The target is a glutaredoxin domain-containing protein from Fusobacteriales.

Target sequence: MPKVYGSMLCPDCIEAKEYFEKVNYKYEFVNITESMQNLKEFLALRDNRREFQEVKKFGYIGIPAILTDDNKIILGDEVLEVK

Starting antibody Fv, numbered sequentially along each chain: VH: QVQLTESGPGLVAPSQSLSITCTVSGFSLADYYMHWVRQPPGKGLEWLVVILSDGRTKYNSALKSRLSISKDNSKSQVFLKMNSLQTDDTAMYYCARGTTMDYWGQGTTLTVSS VL: DIELTQSPATLSVTPGDSVSLSCRASQSVGIRFHWYQQKSHESPRLLIKYIDTLLSGIPSRFSGSGSGTDFTLSINSVETEDFGMYFCQQTKGKPHTFGGGTKLEIK

Computed backbone of the complex, before any changes:
């Protein structure tokens, strides 16, 4: 099952969740502001995957982020292309 | 509480450049996409550009060579610049918030005329 | 570019009539399809997002339907405040194109 890293404090994440539910995209939500464990899981991903290089360079968090079952990272407005 | 206000020069001559500003309140530019859309008098809407929450930009390819968008999160301002203005760039220019453009400014009129 | 074709261009009705406005996309836009209202001398207002989700504060007489390339905005029992322009928009592709509009006017 794909993982979606995000926060309910993040309007882009709220919009992404609305979209995912509308298209019936099945996912596990990892709320990075709900626990230190979830935050550490996200940071391990963010610090080790090259897809986050621009995000880190400009000082952004990088959420919502999708980790797909085939180990791909989807970011930005491209999260609204899943089905 | 959410408010967007555009400001610009009003009247410019052909071949000059446009610089217009969208000033926002009630939300953070770090949290929302921001768009520019224009509407020629009596005509429909033309999407110009978006700046994503993370600062990445996507342009209408037909206008990309003449447009740039930027923002200053600390000043709550989004900027649109457009070069090589012609009379058919005469329009109302709007900024709009969010992936689905749920809030719009009231617009600023640009007239391009000699 | 994804083109959106709205029909009819003008729709003349009496308050109380029920109406449907059509928008057709040149290719599938999935659910990334939205409807706007623009009254004279006002900014556009988002009415419906993702085909059929009404925005907060929009009267329940408005509804959206359709899929893929064919979409409809319905107004059940038009009220006098509903007269104005209606635009469809897709956000599947860049540019995020709008339709040419349908003018809803009093007969």
């Amino acid at each position: 099952m794909p993982k979606v890293y995000g926060s309910m404090l993040c309007p882009d994440c709220i919009e992404a969740k609305e979209y995912f539910e509308k298209v019936n995209y099945k996912y596990e939500f990892v709320n990075i502001t709900e626990s230190m464990q979830n935050l550490k899981e996200f940071l391990a991903l963010r610090d080790n995957r090259r897809e986050f290089q621009e995000v880190k360079k400009f000082g952004y968090i990088g959420i919502p982020a999708i980790l797909t079952d085939d180990n791909k990272i989807i970011l930005g407005d491209e999260v609204l292309e899943v089905k | 509480q959410v408010q967007l206000t555009e400001s610009g020069p009003g009247l410019v001559a052909p071949s000059q450049s446009l610089s217009i500003t969208c000033t926002v309140s009630g939300f953070s530019l770090a949290d929302y996409y921001m768009h520019w859309v224009r509407q020629p008098p009596g005509k429909g809407l033309e999407w110009l550009v978006v700046i994503l929450s993370d600062g990445r930009t996507k342009y209408n390819s037909a206008l990309k060579s003449r447009l740039s968008i930027s923002k200053d999160n600390s000043k709550s301002q989004v900027f649109l610049k457009m070069n090589s203005l012609q009379t058919d760039d005469t329009a109302m220019y709007y900024c709009a918030r969010g992936t689905t453009m749920d809030y719009w400014g009231q617009g600023t009129t640009l007239t391009v005329s000699s | 570019d994804i083109e959106l074709t709205q029909s009819p261009a003008t729709l003349s009705v009496t308050p109380g009539d029920s109406v449907s406005l059509s928008c057709r996309a040149s290719q599938s836009v999935g659910i990334r399809f939205h409807w706007y209202q623009q009254k004279s001398h006002e900014s556009p207002r988002l009415l419906i997002k993702y085909i059929d989700t009404l925005l907060s504060g929009i009267p329940s007489r408005f509804s959206g339907s359709g899929s893929g390339t064919d979409f409809t905005l319905s107004i059940n029992s038009v009220e006098t405040e509903d007269f104005g322009m209606y635009f469809c928009q897709q956000t599947k592709g860049k540019p995020h194109t709008f339709g040419g509009g349908t003018k809803l006017e009093i007969k």

All structures and binding outcomes here come from prediction, not measurement.

## Variant 1: heavy 52

Q: Could heavy Leu52→Gly weaken the interaction with the target?

A: Unlikely; predicted binding stays similar. In CDR-H2, leucine rests against target Asp77, whereas glycine finds no lasting partner, and heavy Lys58 loses its salt bridge to Asp77. These contacts seem dispensable here. The starting design remains the reference, the best so far, on which each variant is built.

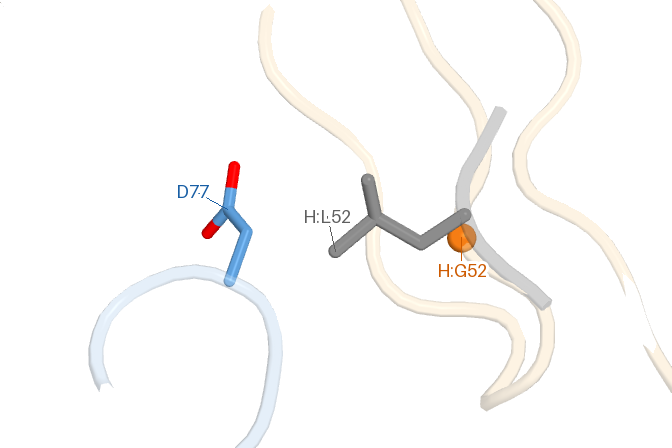
Heavy Leu52→Gly beside target Asp77, with the old side chain gray, the new one orange and target residues blue. Here and below, any dashes link polar atoms that lie close in one sampled model; a bond that most other predictions lack is treated as absent in the text.

## Variant 2: heavy 32 and 58

Q: Rate heavy Tyr32→Phe/Lys58→Phe: helps, hurts, or neutral?

A: Hurts badly, by prediction. In the reference, heavy Tyr32 lies against target Pro11 and heavy Lys58 pairs with target Asp77. The variant cannot be placed reliably, so its contacts offer no explanation.

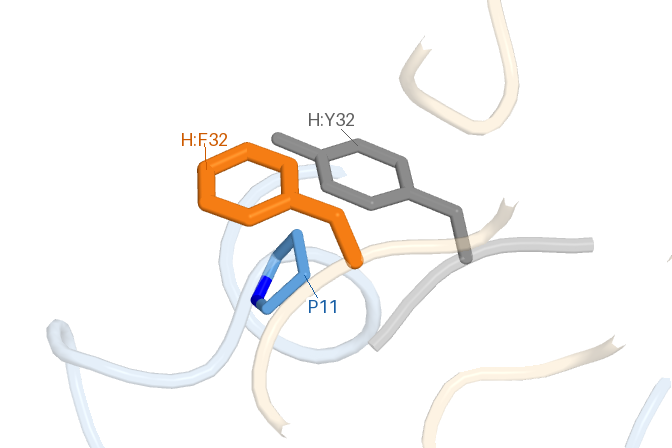
Heavy Tyr32→Phe beside target Pro11.

## Variant 3: heavy 56, light 32

Q: What happens to binding with heavy Arg56→Val/light Arg32→Phe?

A: It probably deteriorates sharply. Valine gives up heavy Arg56's faint contact with target Glu54, Leu75 and Gly76. Light Phe32 still meets target Tyr19 and Leu80, but light Tyr50 comes off Tyr19. The new ring may crowd its neighbor, though either swap could be responsible.

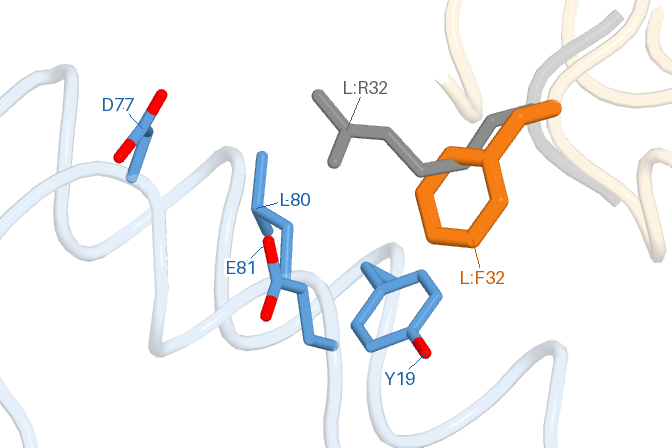
Light Arg32→Phe among target Tyr19, Asp77, Leu80 and Glu81.

## Variant 4: heavy 33, 54 and 100

Q: Could heavy Tyr33→Phe/Asp54→Leu/Thr100→Ile weaken the interaction?

A: Yes, a large loss is predicted. In the reference, heavy Tyr33 lies against target Asp12 and Asp77 and hydrogen-bonds to the latter's backbone, heavy Asp54 meets target Tyr60, and heavy Thr100 grazes target Glu15. Losing the tyrosine hydroxyl may matter, but there is no trustworthy model of the variant to check.

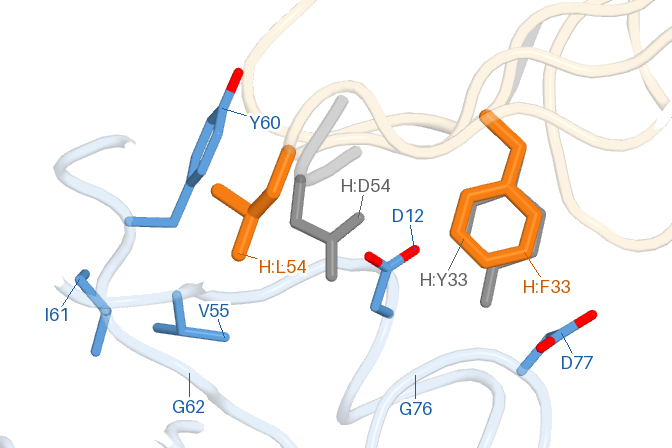
Heavy Asp54→Leu/Tyr33→Phe overlaid on the reference pose, near target Asp12, Tyr60 and Asp77.

## Variant 5: heavy 54

Q: Does heavy Asp54→Val help, hurt, or change nothing?

A: It hurts predicted binding. Valine keeps the contact with target Tyr60 and adds a backbone hydrogen bond. Elsewhere, target Glu15 gains a hydrogen bond from heavy Thr99 but loses its salt bridge to light Lys49 and hydrogen bond to light Tyr50. Those distant losses may outweigh the gains.

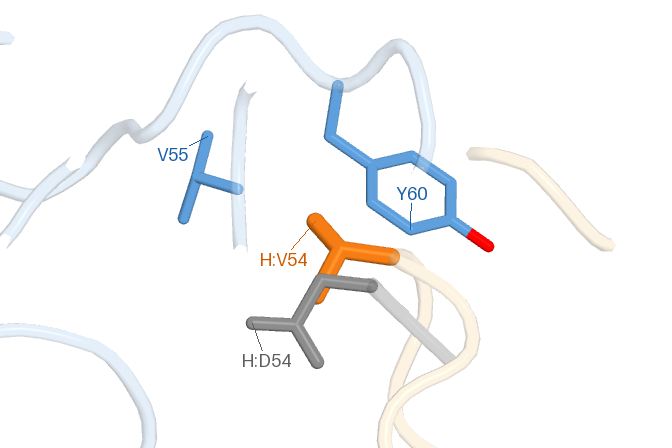
Heavy Asp54→Val beside target Val55 and Tyr60.

## Variant 6: light 32

Q: What happens when the binder carries light Arg32→Leu?

A: Predicted binding improves, and this becomes the reference. In CDR-L1, leucine keeps arginine's contact with target Tyr19, although both this position and heavy Thr99 let go of target Leu80. Light Tyr50 gains contact with target Glu18. A compact nonpolar side chain plausibly suits the Tyr19 ring better than a charge that prefers water.

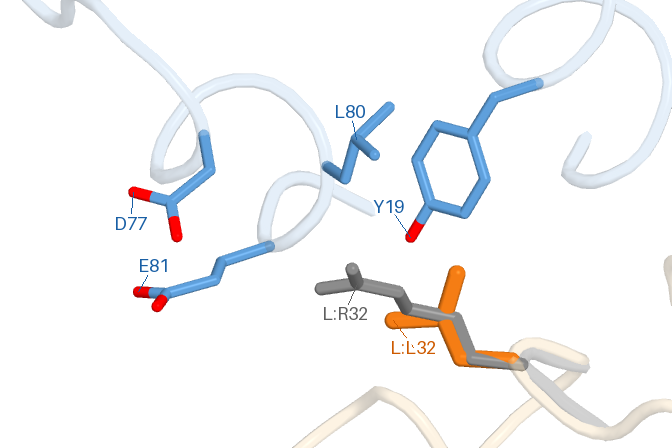
Light Arg32→Leu among target Tyr19, Asp77, Leu80 and Glu81.

## Variant 7: heavy 31 and 56, light 32

Q: Could heavy Asp31→Glu/heavy Arg56→Lys/light Leu32→Ile weaken the interaction?

A: Yes, it is expected to weaken greatly. Heavy Glu31 and light Ile32 retain the contacts with target Pro11 and Tyr19, respectively. But heavy Arg56 forms a salt bridge with target Glu78 in this reference, while lysine only brushes target Glu54. Light Tyr50 also leaves target Glu18, and light Thr53 loses its hydrogen bond to target Lys22. Even conservative swaps can apparently disturb a network.

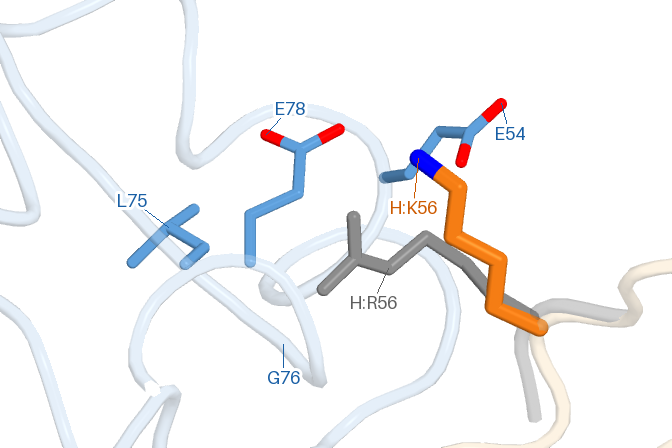
Heavy Arg56→Lys near target Glu54 and Glu78.

## Variant 8: heavy 31, 33 and 100

Q: Rate heavy Asp31→Asn/Tyr33→His/Thr100→Asn: helps, hurts, or neutral?

A: Neutral, as modelled, so the reference stands. Heavy Asn31 stays on target Pro11. Histidine only skims target Asp12 and Asp77, without tyrosine's hydrogen bond, while heavy Asn100 turns a marginal contact with target Glu15 into a hydrogen bond. Gain and loss may cancel.

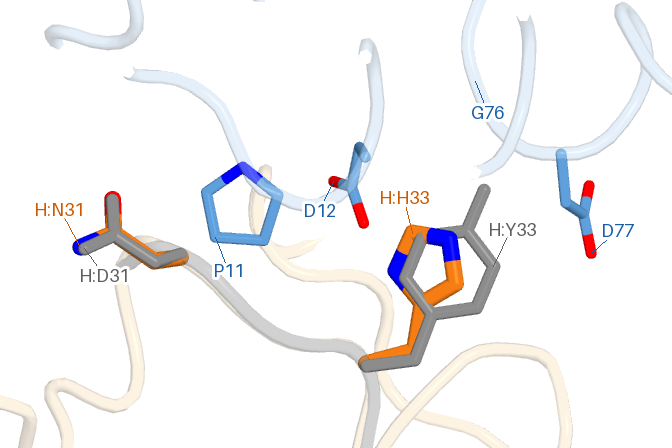
Heavy Tyr33→His/Asp31→Asn near target Pro11, Asp12 and Asp77.

## Variant 9: heavy 33 and 52

Q: How does binding respond to heavy Tyr33→Ala/Leu52→Phe?

A: It is predicted to deteriorate. Phenylalanine takes over leucine's contact with target Asp77, but alanine keeps none of tyrosine's hold on target Asp12 and Asp77, and light Tyr50 slips off target Glu18. The gap left by the tyrosine is a plausible cause.

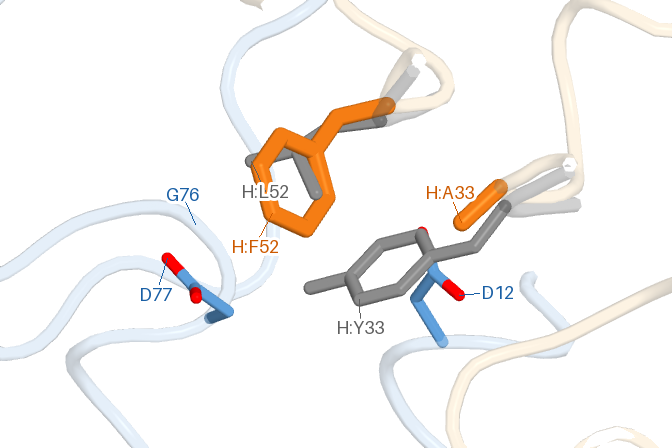
Heavy Tyr33→Ala/Leu52→Phe near target Asp12, Gly76 and Asp77.

## Variant 10: heavy 54 and 58

Q: Could heavy Asp54→Met/Lys58→Arg weaken the interaction?

A: Unlikely; it is predicted to strengthen, and both swaps join the reference. Methionine stays on target Tyr60 but leaves Val55, while arginine keeps the salt bridge to target Asp77 but not Glu78. Nearby, heavy Leu52 reaches target Gly76 and heavy Arg56 pairs with target Glu54. Removing a negative charge may help CDR-H2 settle on this acidic surface, though neither swap is tested alone.

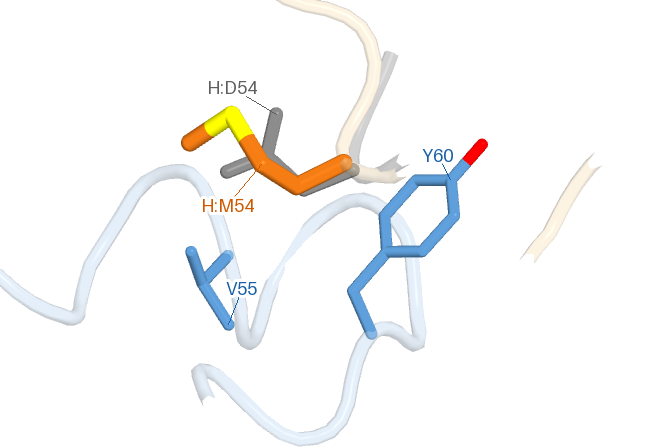
Heavy Asp54→Met beside target Val55 and Tyr60.

## Variant 11: heavy 99, light 31 and 50

Q: Rate heavy Thr99→Ile/light Ile31→Val/light Tyr50→Met: helps, hurts, or neutral?

A: Helps, by prediction, and all three carry forward. In CDR-H3, isoleucine extends threonine's contact with target Glu15 to Asp12 and Leu80. Light Val31 still covers target Tyr19, Lys22 and Val23. Light Met50 gives up tyrosine's hydrogen bond to target Glu15, lies against Glu18 and Tyr19, and makes a backbone hydrogen bond with Lys22. Heavy Thr100 now bonds to target Glu15, and heavy Met54 reaches target Val55. Better nonpolar fit may explain the gain, but the credit cannot be divided.

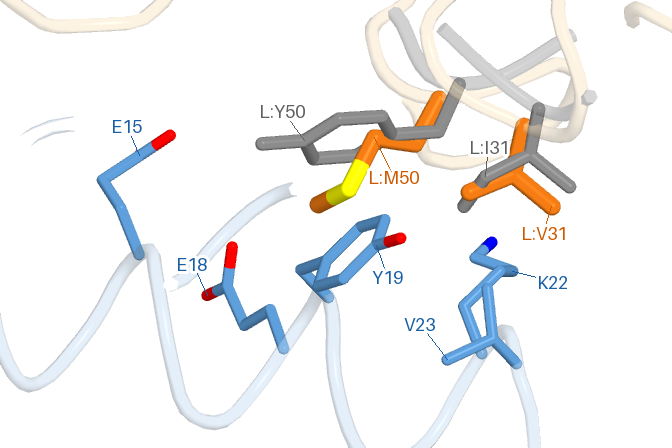
Light Tyr50→Met/Ile31→Val along target Glu15, Glu18, Tyr19, Lys22 and Val23.

## Variant 12: heavy 33, light 49

Q: What happens to binding with heavy Tyr33→Met/light Lys49→Arg?

A: It is expected to fall steeply. Methionine loses tyrosine's grip on target Asp77 and scarcely reaches Asp12. In the light framework, arginine keeps lysine's salt bridge to target Glu18 but not Glu15. CDR-H2 also loses contact with target Gly76 and Val55, so both chains may contribute.

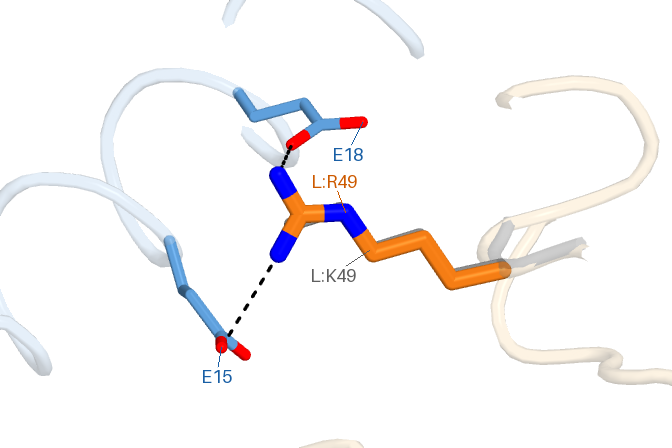
Light Lys49→Arg beside target Glu15 and Glu18.

## Variant 13: heavy 33 and 100, light 52

Q: Could heavy Tyr33→Asn/heavy Thr100→Asp/light Asp52→Ser weaken the interaction?

A: Yes, severely, as computed. Asparagine loses target Asp77 and only grazes Asp12. Heavy Asp100 replaces a hydrogen bond to target Glu15 with a presumably repulsive like charge, and light Ser52 reduces a salt bridge with target Lys22 to a hydrogen bond. A new bridge from heavy Arg58 to target Glu78 apparently cannot compensate.

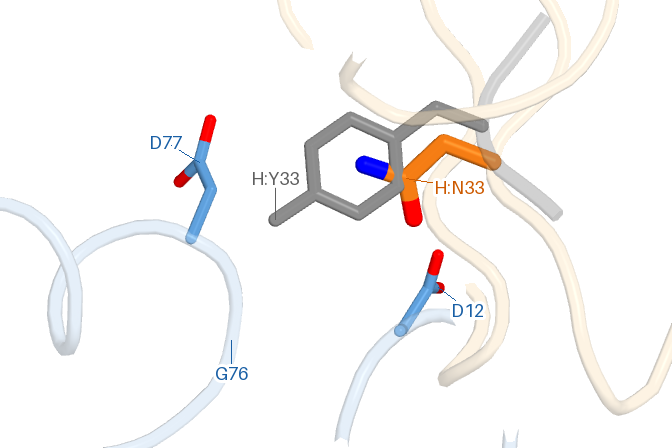
Heavy Tyr33→Asn near target Asp12, Gly76 and Asp77.

## Variant 14: heavy 31, 52 and 55

Q: Does heavy Asp31→Glu/Leu52→Ser/Gly55→Leu help, hurt, or change nothing?

A: It hurts modelled binding. Heavy Glu31 stays on target Pro11, but serine drops leucine's contacts with target Gly76 and Asp77. Heavy Leu55 settles on target Tyr60, which glycine hardly reaches, while heavy Met54 shifts from target Val55 and Tyr60 to Gly62 and Ile63. The added bulk may displace its neighbor.

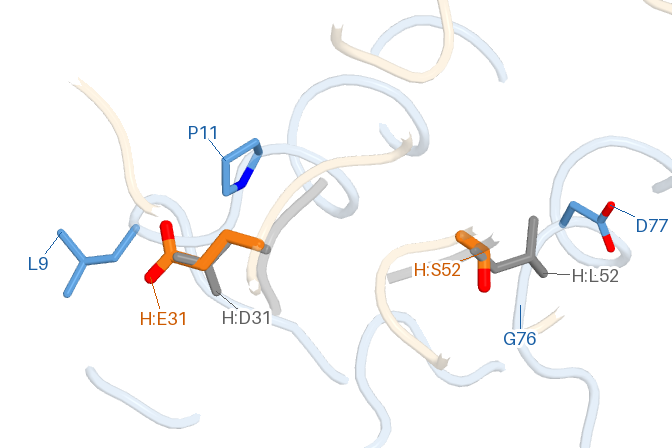
Heavy Asp31→Glu/Leu52→Ser near target Pro11, Gly76 and Asp77.

## Variant 15: heavy 32, 33 and 53

Q: What happens when the binder carries heavy Tyr32→Asn/Tyr33→Leu/Ser53→Met?

A: Predicted binding drops sharply. Heavy Asn32 holds target Pro11, though heavy Asp31 lets it go. Leucine makes a backbone hydrogen bond with target Asp12 but abandons Asp77. Methionine trades serine's hydrogen bond to target Asp12 for contact with Ile63 and Pro64. Surrounding contacts shift too, and the new packing seems a poor substitute for the lost polar anchors.

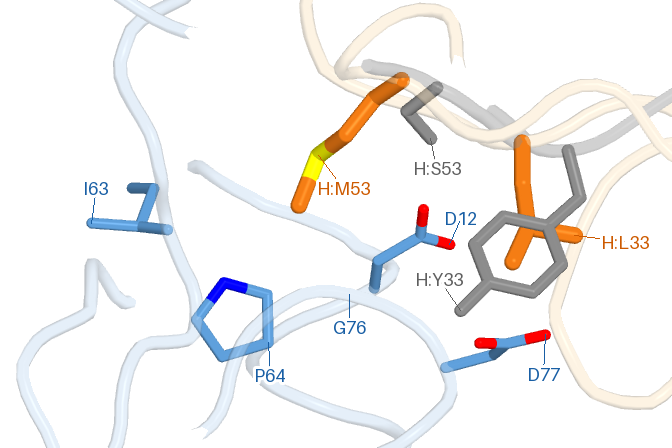
Heavy Ser53→Met/Tyr33→Leu near target Asp12, Ile63, Pro64 and Asp77.

## Variant 16: heavy 52

Q: Could heavy Leu52→Tyr weaken the interaction?

A: Yes, weaker binding is predicted. The new tyrosine gives up target Gly76 but keeps Asp77 and hydrogen-bonds to it. Meanwhile heavy Tyr33 loses its packing and hydrogen bond there, and heavy Met54 leaves target Val55. The tyrosines appear to compete for one site.

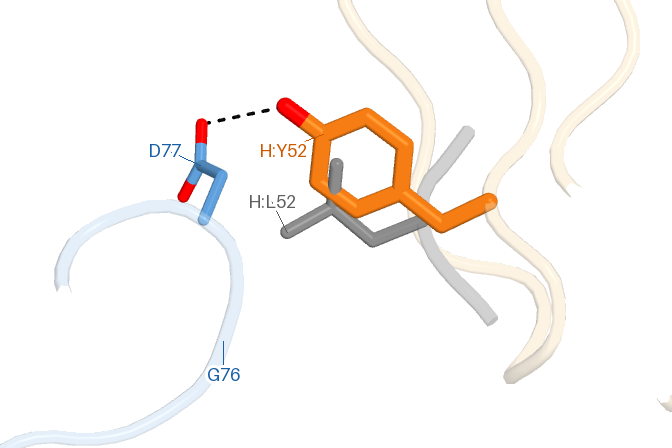
Heavy Leu52→Tyr beside target Gly76 and Asp77.

## Variant 17: heavy 31, 32 and 33

Q: Rate heavy Asp31→Glu/Tyr32→Glu/Tyr33→Asp: helps, hurts, or neutral?

A: Hurts greatly, by prediction. Heavy Glu31 comes off target Pro11. Heavy Glu32 stays there but sits close to target Asp12 and Glu15, and heavy Asp33 loses target Asp77 while facing Asp12. Repulsion between acids is a likely cause. CDR-H3 gains backbone hydrogen bonds with target Glu15, but light Lys49 loses its salt bridge there.

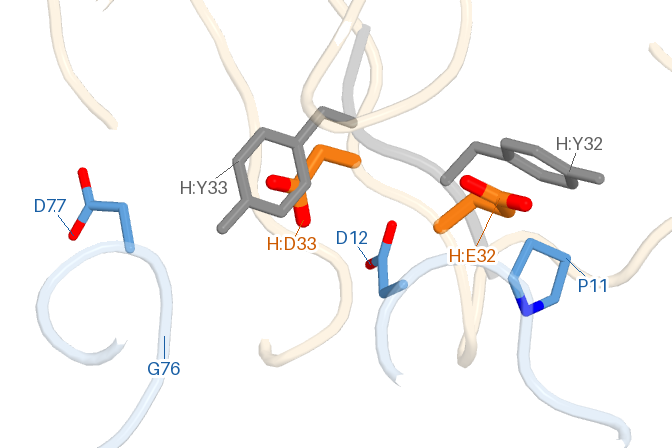
Heavy Tyr32→Glu/Tyr33→Asp near target Pro11, Asp12 and Asp77.

## Variant 18: heavy 33, light 49 and 52

Q: How does binding respond to heavy Tyr33→His/light Lys49→Glu/light Asp52→Tyr?

A: It is expected to deteriorate sharply. No dependable pose emerges, so any explanation is tentative. Histidine is tolerated in variant 8, which casts suspicion on the light swaps: one reverses the charge paired with target Glu15 and Glu18, and the other removes the acid paired with target Lys22.

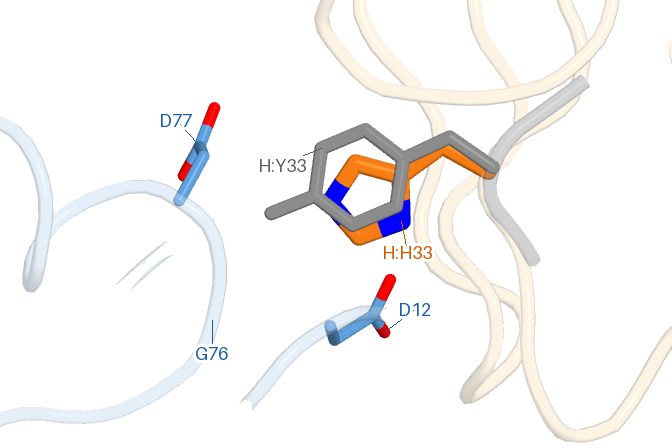
Heavy Tyr33→His overlaid on the reference pose, near target Asp12, Gly76 and Asp77.

## What this target wants

The best design is variant 11, predicted to bind far better than the start. It carries heavy Asp54→Met/Lys58→Arg/Thr99→Ile and light Ile31→Val/Arg32→Leu/Tyr50→Met.

Final sequence: VH: QVQLTESGPGLVAPSQSLSITCTVSGFSLADYYMHWVRQPPGKGLEWLVVILSMGRTRYNSALKSRLSISKDNSKSQVFLKMNSLQTDDTAMYYCARGITMDYWGQGTTLTVSS VL: DIELTQSPATLSVTPGDSVSLSCRASQSVGVLFHWYQQKSHESPRLLIKMIDTLLSGIPSRFSGSGSGTDFTLSINSVETEDFGMYFCQQTKGKPHTFGGGTKLEIK

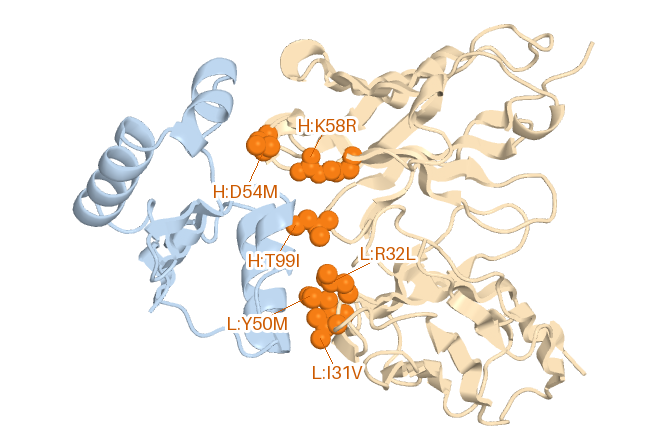
The final complex, with the target pale blue, the binder pale orange and side chains that differ from the start as orange spheres.

The predictions favor tyrosine at heavy 33, spanning target Asp12 and Asp77 and hydrogen-bonding to the latter's backbone. Every variant replacing it fares worse except one with histidine, although all carry other swaps. Around it, the best design keeps heavy Asp31 and Tyr32 on target Pro11, with small hydrogen-bonding residues at heavy 53 and 100 for target Asp12 and Glu15.

They also favor nonpolar, nonaromatic side chains: light Val31, Leu32 and Met50 around target Tyr19, heavy Ile99 reaching target Leu80, and heavy Met54 against target Val55 and Tyr60. Only light Leu32 shows its benefit in isolation.

Charges are best kept complementary. Heavy Arg56 faces target Glu54, heavy Arg58 and light Lys94 face target Asp77, light Lys49 faces target Glu15 and Glu18, and light Asp52 faces target Lys22.

The predictions argue against new acids near target Asp12 and Glu15, valine at heavy 54, and an aromatic ring at heavy 52, where a new contact can come at the expense of heavy Tyr33.